The starting design was a 91-residue minibinder directed at an archaeal 4-oxalocrotonate tautomerase-like domain-containing protein.

Target sequence: MPLVEVSVTKGALSPEDKVKMANDICDLLLKAIPGLRREAISVIFHEHPGENWVVGGVTVKELIERTKGKR

Starting binder sequence: MSEEEKKEEEEKEALAEELAEQAYAIQRDLLVPKGDPFVLISIYVEDKDMKPPKSILQGVAEKFKENEKEFEPVLDVEPGKVELLIRRKKN

Structure prediction before any mutation:
């Protein structure tokens, strides 16, 4: 059974965004893998506060602030 | 490879490209206006089904690399798993 995990910063997706994205992912996989059924696909969203996700030794919160702080 | 097998392979590749374009548009619309530099997508399937999700995420990575210069796509492939991390480039 296919499993899709989507990890994003907390607050990036509304509940409506998650449902639409999950359905779009399912639609893509159903077209791409013959014999696959929609009920066999799980899409799980992992939401992380930016301070709980570290990339290259720097938090995602800090990386986003560096980008948004650019004036 | 027979002519029918070549045509079927070409049709599968065209489908994967179409799906990669759709998947890229979804990720672009999520990331660019919200300013979130980090999305990780992991797709777990049986090894026999790996080619389509791998091709789709490879296509997404290529489209981000071509069209969204501030983002760096990182693709990782293992038996039964393909992952795409989309992150903003360092200054």
């Amino acid at each position: 059974m296919p499993l899709v995990e989507v990890s994003v910063t907390k607050g990036a997706l509304s509940p409506e965004d998650k449902v639409k994205m999950a359905n779009d992912i399912c639609d893509l996989l159903l077209k791409a893998i013959p014999g696959l059924r929609r009920e066999a696909i799980s899409v799980i969203f992992h939401e992380h506060p930016g301070e709980n996700w570290v990339v290259g030794g720097v938090t995602v919160k800090e990386l986003i602030e560096r980008t948004k702080g650019k004036r | 490879m027979s002519e029918e097998e070549k045509k079927e392979e070409e049709e599968k590749e065209a489908l994967a490209e179409e799906l990669a374009e759709q998947a890229y548009a979804i990720q672009r619309d999520l990331l660019v206006p919200k300013g979130d530099p980090f999305v990780l997508i992991s797709i777990y399937v049986e090894d026999k089904d790996m080619k389509p999700p791998k091709s789709i995420l490879q296509g997404v990575a290529e489209k981000f690399k071509e069209n969204e210069k501030e983002f760096e796509p990182v693709l990782d492939v293992e038996p039964g798993k393909v992952e795409l991390l989309i992150r903003r480039k360092k200054n």

All structures and binding outcomes described here were computed, and none was measured. The binder's first strand paired with a target strand, with Leu40, Ser42 and Tyr44 making backbone hydrogen bonds to target Ser7, Glu5 and Leu3. Its first helix lay across target Leu13, Asp24 and Leu28, and its second reached target Ile33. Binder Pro37 and Phe38 met a hydrophobic patch formed by target Trp53, Val55, Val60, Leu63 and Ile64. Each mutant was compared with the parent sequence, meaning the best design up to that point.

Carrying Ile41Met and Pro53Ile, the binder formed a stronger predicted interaction than the parent sequence. Met41, like the isoleucine before it, only grazed target Val4, Glu5, Val6 and Met21, though it also reached Ile25. In the second helix, Ile53 settled against target Ile33, which proline had merely brushed, while binder Pro52 lost its packing. Replacing a helical proline may have helped, but neither change was tested alone. Both were carried forward.

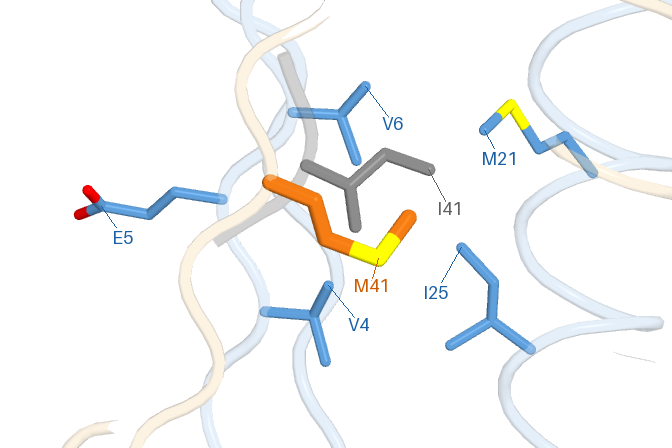
Ile41Met, with the old side chain in gray, the new one in orange, and target Val4, Glu5, Val6, Met21 and Ile25 in blue. Here and below, any dashes link polar atoms that lie close in one sampled model; some don't hold up in repeat predictions, and the text doesn't count them.

Due to Asp49Leu, the modelled interaction was severely undermined. Aspartate and leucine both rested against target Ile33 from the second helix, so the contacts did not explain the loss. Asp49 was retained.

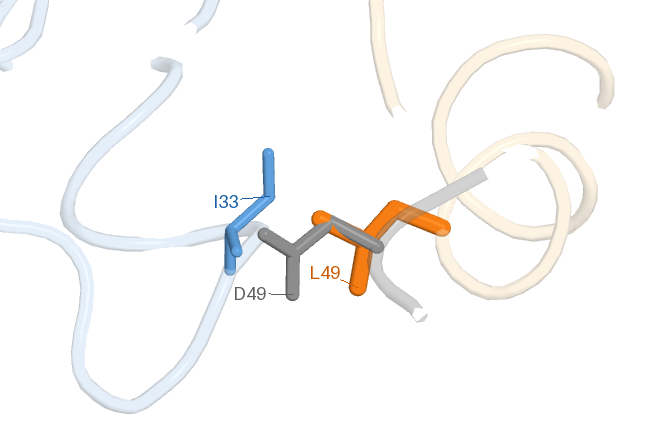
Asp49Leu beside target Ile33.

After Gln27Leu and Met41Ile, the binder was predicted to hold the target more tightly than the parent sequence did. In the first helix, Leu27 lightly touched target Met21, where glutamine had made no lasting contact. The restored Ile41 now packed against target Val4 and Val6. A β-branched residue suits a strand, and leucine suits a nonpolar neighbour, but their contributions could not be separated. Both changes joined Ile53 in the parent sequence.

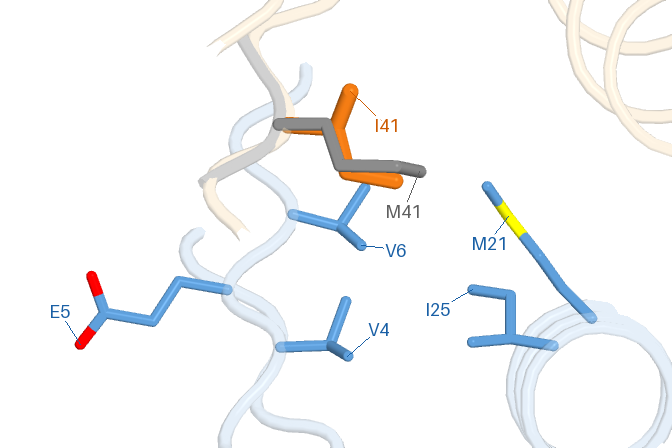
Met41Ile among target Val4, Glu5, Val6, Met21 and Ile25.

For Ile26Tyr with Ile43Leu, predicted binding went down. Ile26 in the first helix had lain against target Met21 and Asp24, whereas tyrosine kept only Met21. Leu43 still met target Val4, but nearby binder Ile41 lost its packing on the target strand. Either change could have disturbed the fit, and neither was kept.

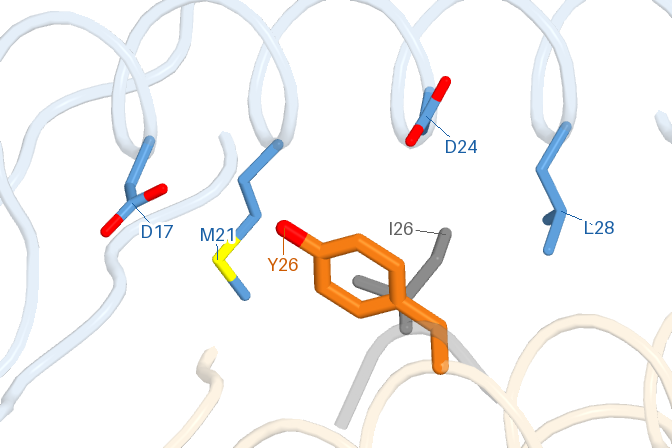
Ile26Tyr with target Asp17, Met21, Asp24 and Leu28.

The binder with Arg87Ile was expected to bind about as avidly as the parent sequence. On the third strand, isoleucine made firmer contact with target Val55 than arginine had, while binder Lys34 lost its hydrogen bond to the backbone of target Ala12. The added nonpolar contact brought no net benefit, and Arg87 stayed.

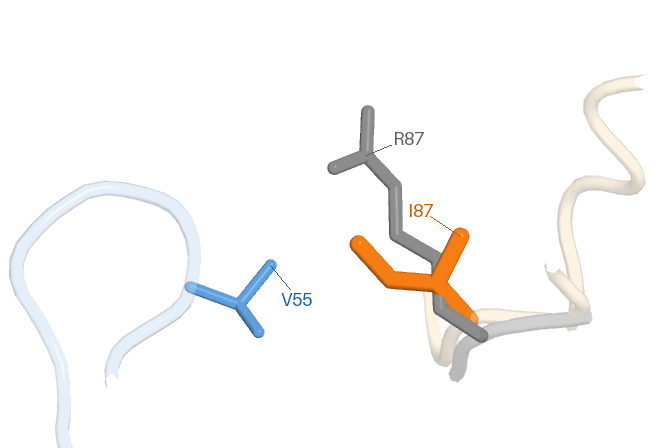
Arg87Ile next to target Val55.

With Lys34Ser, computed binding came out about equal to that of the parent sequence. Lysine, in the first helix, had formed a salt bridge with target Asp17 and a hydrogen bond to the backbone of target Ala12. Serine simply leaned on Ala12, while binder Asp36 gained a hydrogen bond to the backbone of target Thr9. The lysine's polar contacts thus appeared replaceable, although the change was not adopted.

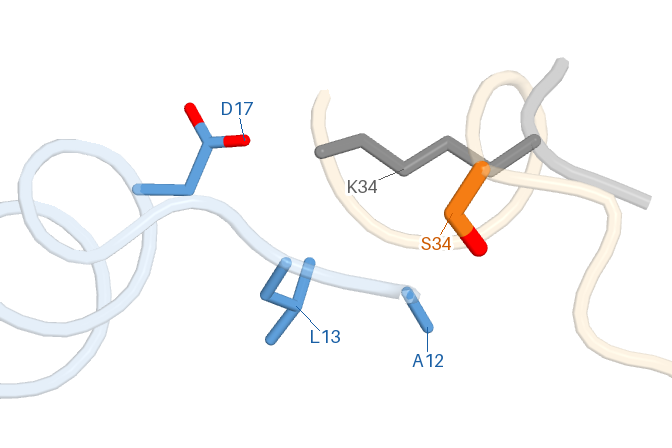
Lys34Ser near target Ala12, Leu13 and Asp17.

Carrying Phe38Val, the binder formed a far stronger predicted interaction than the parent sequence. Valine touched the same target residues as phenylalanine had, namely Trp53, Val55 and Val60. Binder Asp36 gained a hydrogen bond to the backbone of target Thr9, and binder Lys34 exchanged its polar contacts for packing on target Leu13 and Asp17. The smaller, strand-favoring side chain probably let this end of the strand sit more comfortably. Val38 entered the parent sequence.

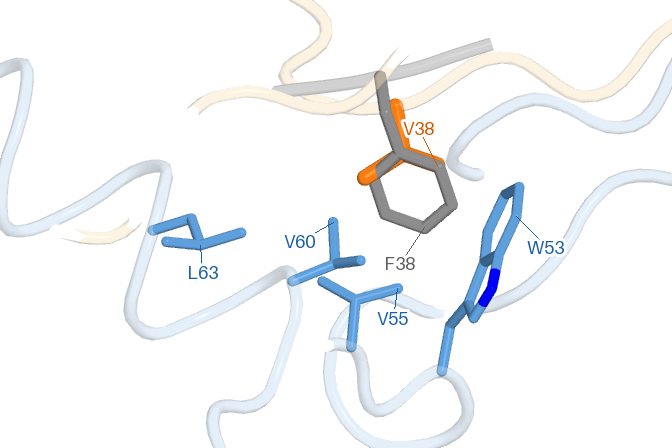
Phe38Val against target Trp53, Val55, Val60 and Leu63.

Due to Val38Trp and Tyr44Val together, the computed interaction was greatly weakened. Tryptophan reached the same patch as valine, but may have crowded it. Further along the strand, Val44 kept the backbone hydrogen bond to target Leu3 while losing the tyrosine's packing against target Leu3 and Glu5. Either change could have been costly, and the mutant was discarded.

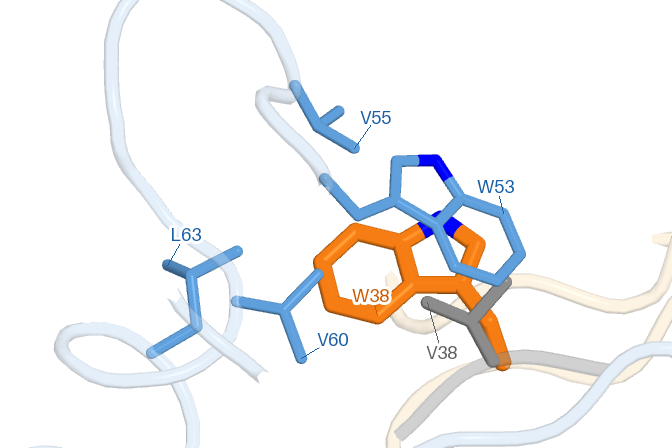
Val38Trp against target Trp53, Val55, Val60 and Leu63.

After the loop changes Pro37Ala and Lys90Pro, the binder was predicted to hold on about as tightly as the parent sequence. Ala37 kept target Leu63 and Ile64 but no longer reached Val60. Pro90 preserved a hydrogen bond from its backbone to target Arg66, while the lysine's contacts with target Gly56 and Val58 disappeared. These losses seemed tolerable, but neither change was kept.

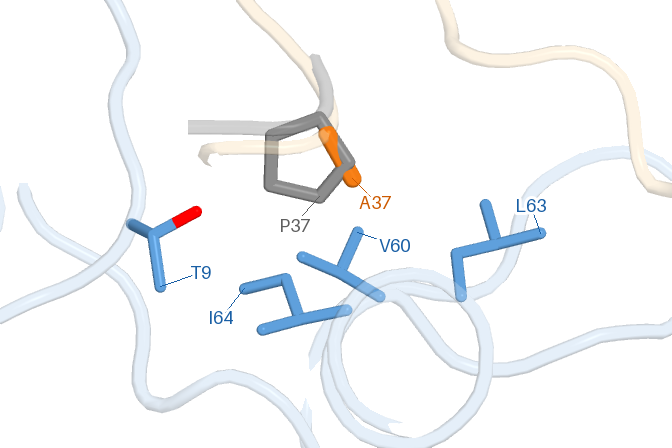
Pro37Ala with target Thr9, Val60, Leu63 and Ile64.

For Pro37Ala alone, predicted binding stayed put. Alanine again gave up target Val60 and remained against Leu63 and Ile64. Together with the preceding mutant, this suggested that neither the Pro37 ring nor the Lys90 side chain of the binder was essential. The parent sequence was unchanged.

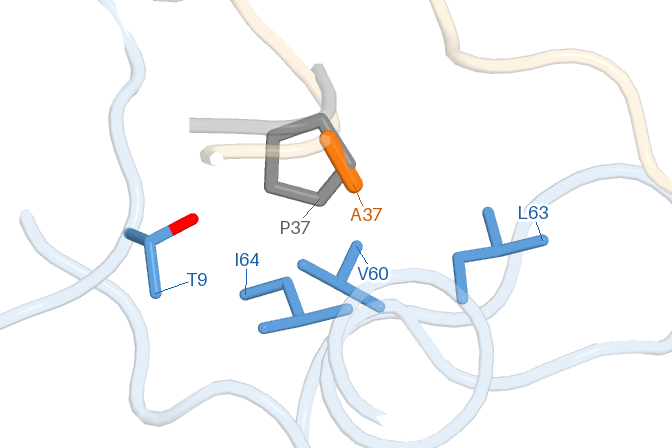
Pro37Ala near target Thr9, Val60, Leu63 and Ile64.

The binder with Leu30Ala and Asp36Pro was expected to bind far less avidly than the parent sequence. In the first helix, alanine scarcely reached target Leu13 and Met21, which leucine had covered. In the following loop, proline kept contact with target Ala12 but lost the aspartate's hydrogen bonds to target Thr9. Hydrophobic packing and polar anchoring were removed together, so their shares were unresolved. Both changes were rejected.

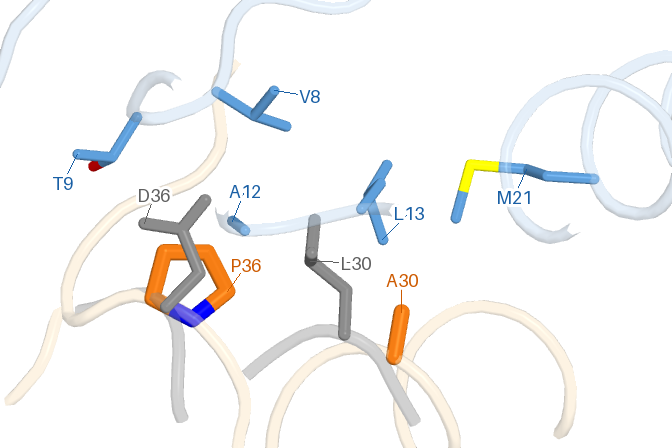
Asp36Pro and Leu30Ala with target Val8, Thr9, Ala12, Leu13 and Met21.

With Leu30Tyr and Leu40Asn, modelled binding came out weaker than for the parent sequence. Tyr30 added target Val8 and Ala12 to the leucine's contacts, but binder Asp36 lost its hydrogen bond to the backbone of target Thr9. Asn40 maintained the strand pairing while placing a polar amide against target Trp53. Crowding by the ring or a poorer hydrophobic match could have been responsible, and both leucines were retained.

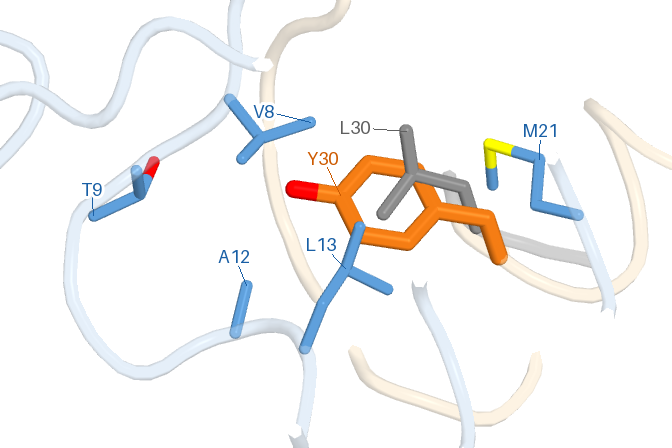
Leu30Tyr among target Val8, Thr9, Ala12, Leu13 and Met21.

Carrying Val38Ile and Ile56Gln, the binder formed a weaker predicted interaction than the parent sequence. Ile38 stayed on target Trp53 and Val60 but lost Val55. In the second helix, Ile56 had packed against target Leu28, which the polar glutamine only skimmed. Each change gave up nonpolar contact, and neither was carried forward.

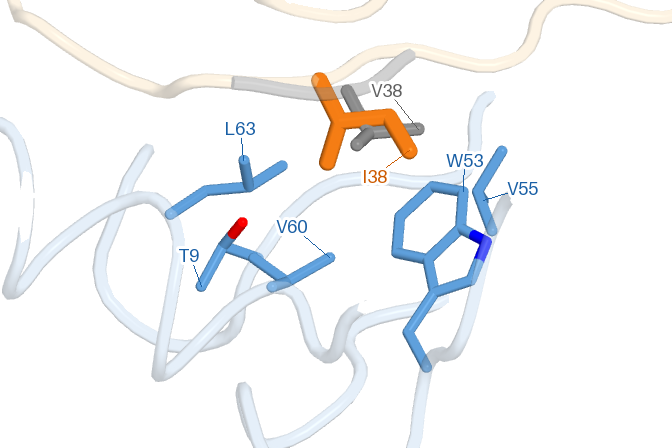
Val38Ile with target Thr9, Trp53, Val55, Val60 and Leu63.

Due to Leu19Phe and Ile26Met, both in the first helix, the modelled interaction was undermined. Phe19 met target Leu28, Lys31 and Ala32 just as leucine had, and Met26 added target Ile25 to Met21 and Asp24. The contacts offered no clear reason for the decline. The mutant was set aside.

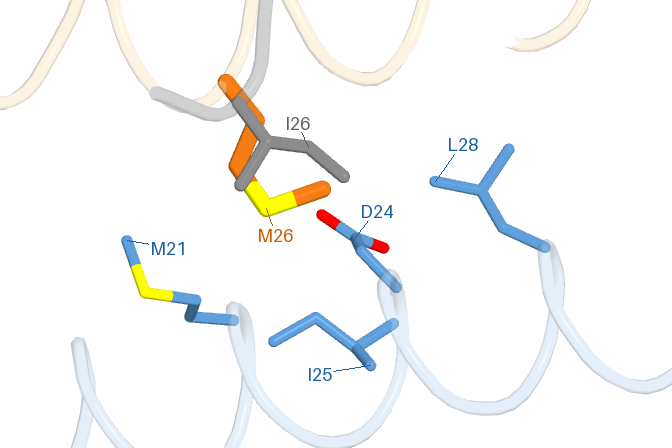
Ile26Met beside target Met21, Asp24, Ile25 and Leu28.

After Ser42Leu and Ile43Met, the binder was predicted to hold the target more loosely than the parent sequence did. Leu42 kept the backbone hydrogen bond to target Glu5 and also lay against that residue. Met43 still touched target Val4, but binder Ile41 no longer packed there. A greasy side chain beside glutamate, or the loss of β-branching in the strand, may have been unfavorable. Neither change was kept.

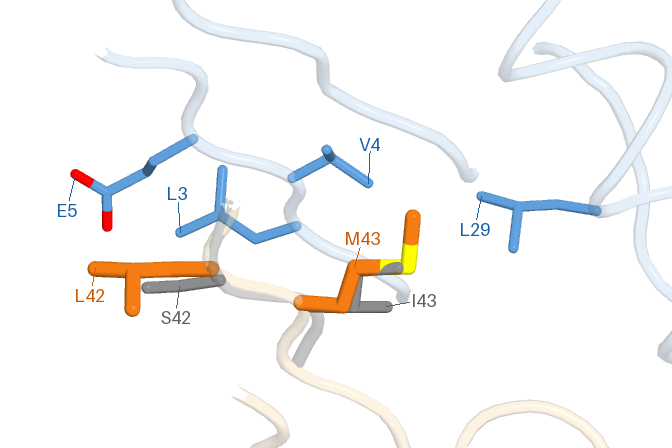
Ser42Leu and Ile43Met with target Leu3, Val4, Glu5 and Leu29.

For Val38Tyr with Ser42Ile, predicted binding fell sharply. Tyr38 contacted target Trp53 and Val60 but lost Val55, while Ile42 simply preserved the backbone hydrogen bond to target Glu5. The result agreed with a poor fit for aromatic rings at binder position 38, although Ile42 could also have contributed. The parent sequence stood.

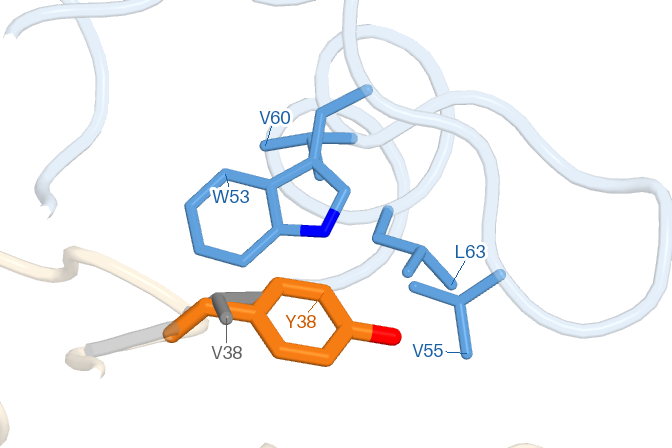
Val38Tyr against target Trp53, Val55, Val60 and Leu63.

The binder with Val39Leu was expected to bind less avidly than the parent sequence. Valine had only brushed the target strand, whereas leucine pressed against target Val6 and Val8. Binder Asp36, however, lost its hydrogen bond to the backbone of target Thr9, suggesting that the extra bulk in the strand shifted the adjoining loop. Val39 was retained.

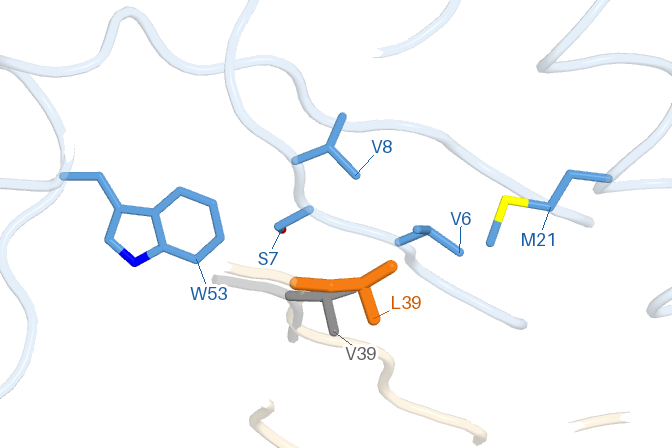
Val39Leu among target Val6, Ser7, Val8, Met21 and Trp53.

With Leu30Tyr and Ser42Met, computed binding came out weaker than for the parent sequence. Tyrosine again extended to target Val8 and Ala12, and Met42 lay along target Glu5 with the backbone pairing intact. Meanwhile, binder Ile26 lost its packing on target Met21. The larger side chains may have displaced their neighbours, though neither was tested alone. Both changes were dropped.

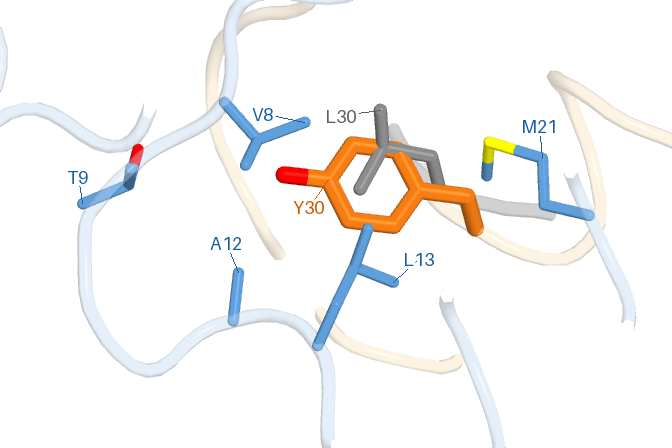
Leu30Tyr with target Val8, Thr9, Ala12, Leu13 and Met21.

Carrying Pro37Phe and Ile56Ser, the binder formed a much weaker predicted interaction than the parent sequence. Phe37 kept target Leu63 but lost Val60 and Ile64, and Ser56 no longer reached target Leu28. New polar contacts from binder Glu18 and Gln22 to target Lys31 apparently did not compensate for the lost hydrophobic packing. The mutant was not retained.

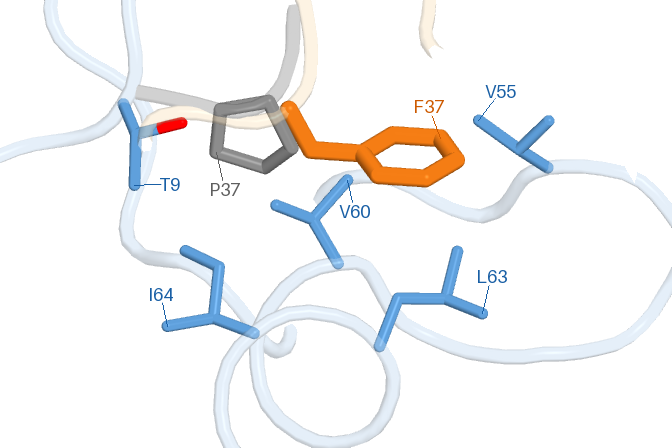
Pro37Phe with target Thr9, Val55, Val60, Leu63 and Ile64.

The best design overall carried Gln27Leu, Phe38Val and Pro53Ile, with position 41 back at its original isoleucine. It was predicted to bind far better than the starting design, and its interface was modelled with confidence.

Final binder sequence: MSEEEKKEEEEKEALAEELAEQAYAILRDLLVPKGDPVVLISIYVEDKDMKPIKSILQGVAEKFKENEKEFEPVLDVEPGKVELLIRRKKN

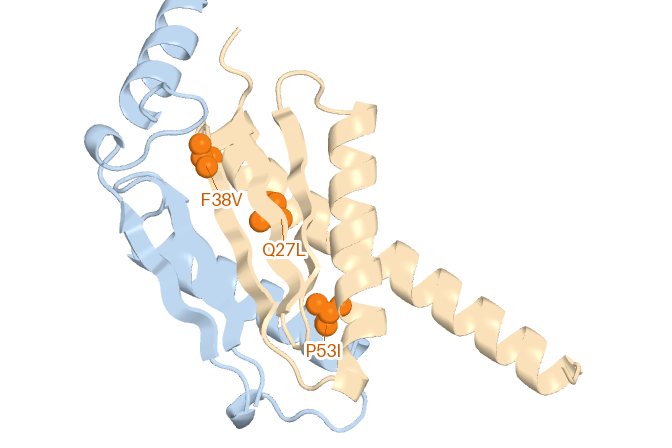
The final complex, with the target in pale blue, the binder in pale orange and side chains differing from the start as orange spheres.

The predictions favored a binder strand paired with the target's through the backbones of Leu40, Ser42 and Tyr44, with Ile41 and Ile43 against the target's strand valines. The clearest preference was for a compact valine at binder position 38, facing target Trp53, Val55 and Val60. It far outperformed phenylalanine, and mutants containing tryptophan, tyrosine or isoleucine there also fell behind, though each carried another change. Valine was likewise preferred to leucine at position 39.

Around that strand, the favored binder placed aliphatic Leu19, Ile26, Leu30 and Ile56 over target Leu13, Met21 and Leu28. It also kept Asp36 hydrogen-bonded to target Thr9, Asp49 beside target Ile33, and a small residue at position 37. Apart from Asp49 and the tolerance of Ala37, these preferences rested on paired changes. Binder positions 34, 87 and 90 accepted the substitutions tried. The predictions argued against leucine at position 49 and, less directly, against larger side chains at positions 26, 30 and 42 or small or polar replacements for Leu30, Leu40 and Ile56. Side chains sized to their sites generally fared better than those that simply touched more of the target.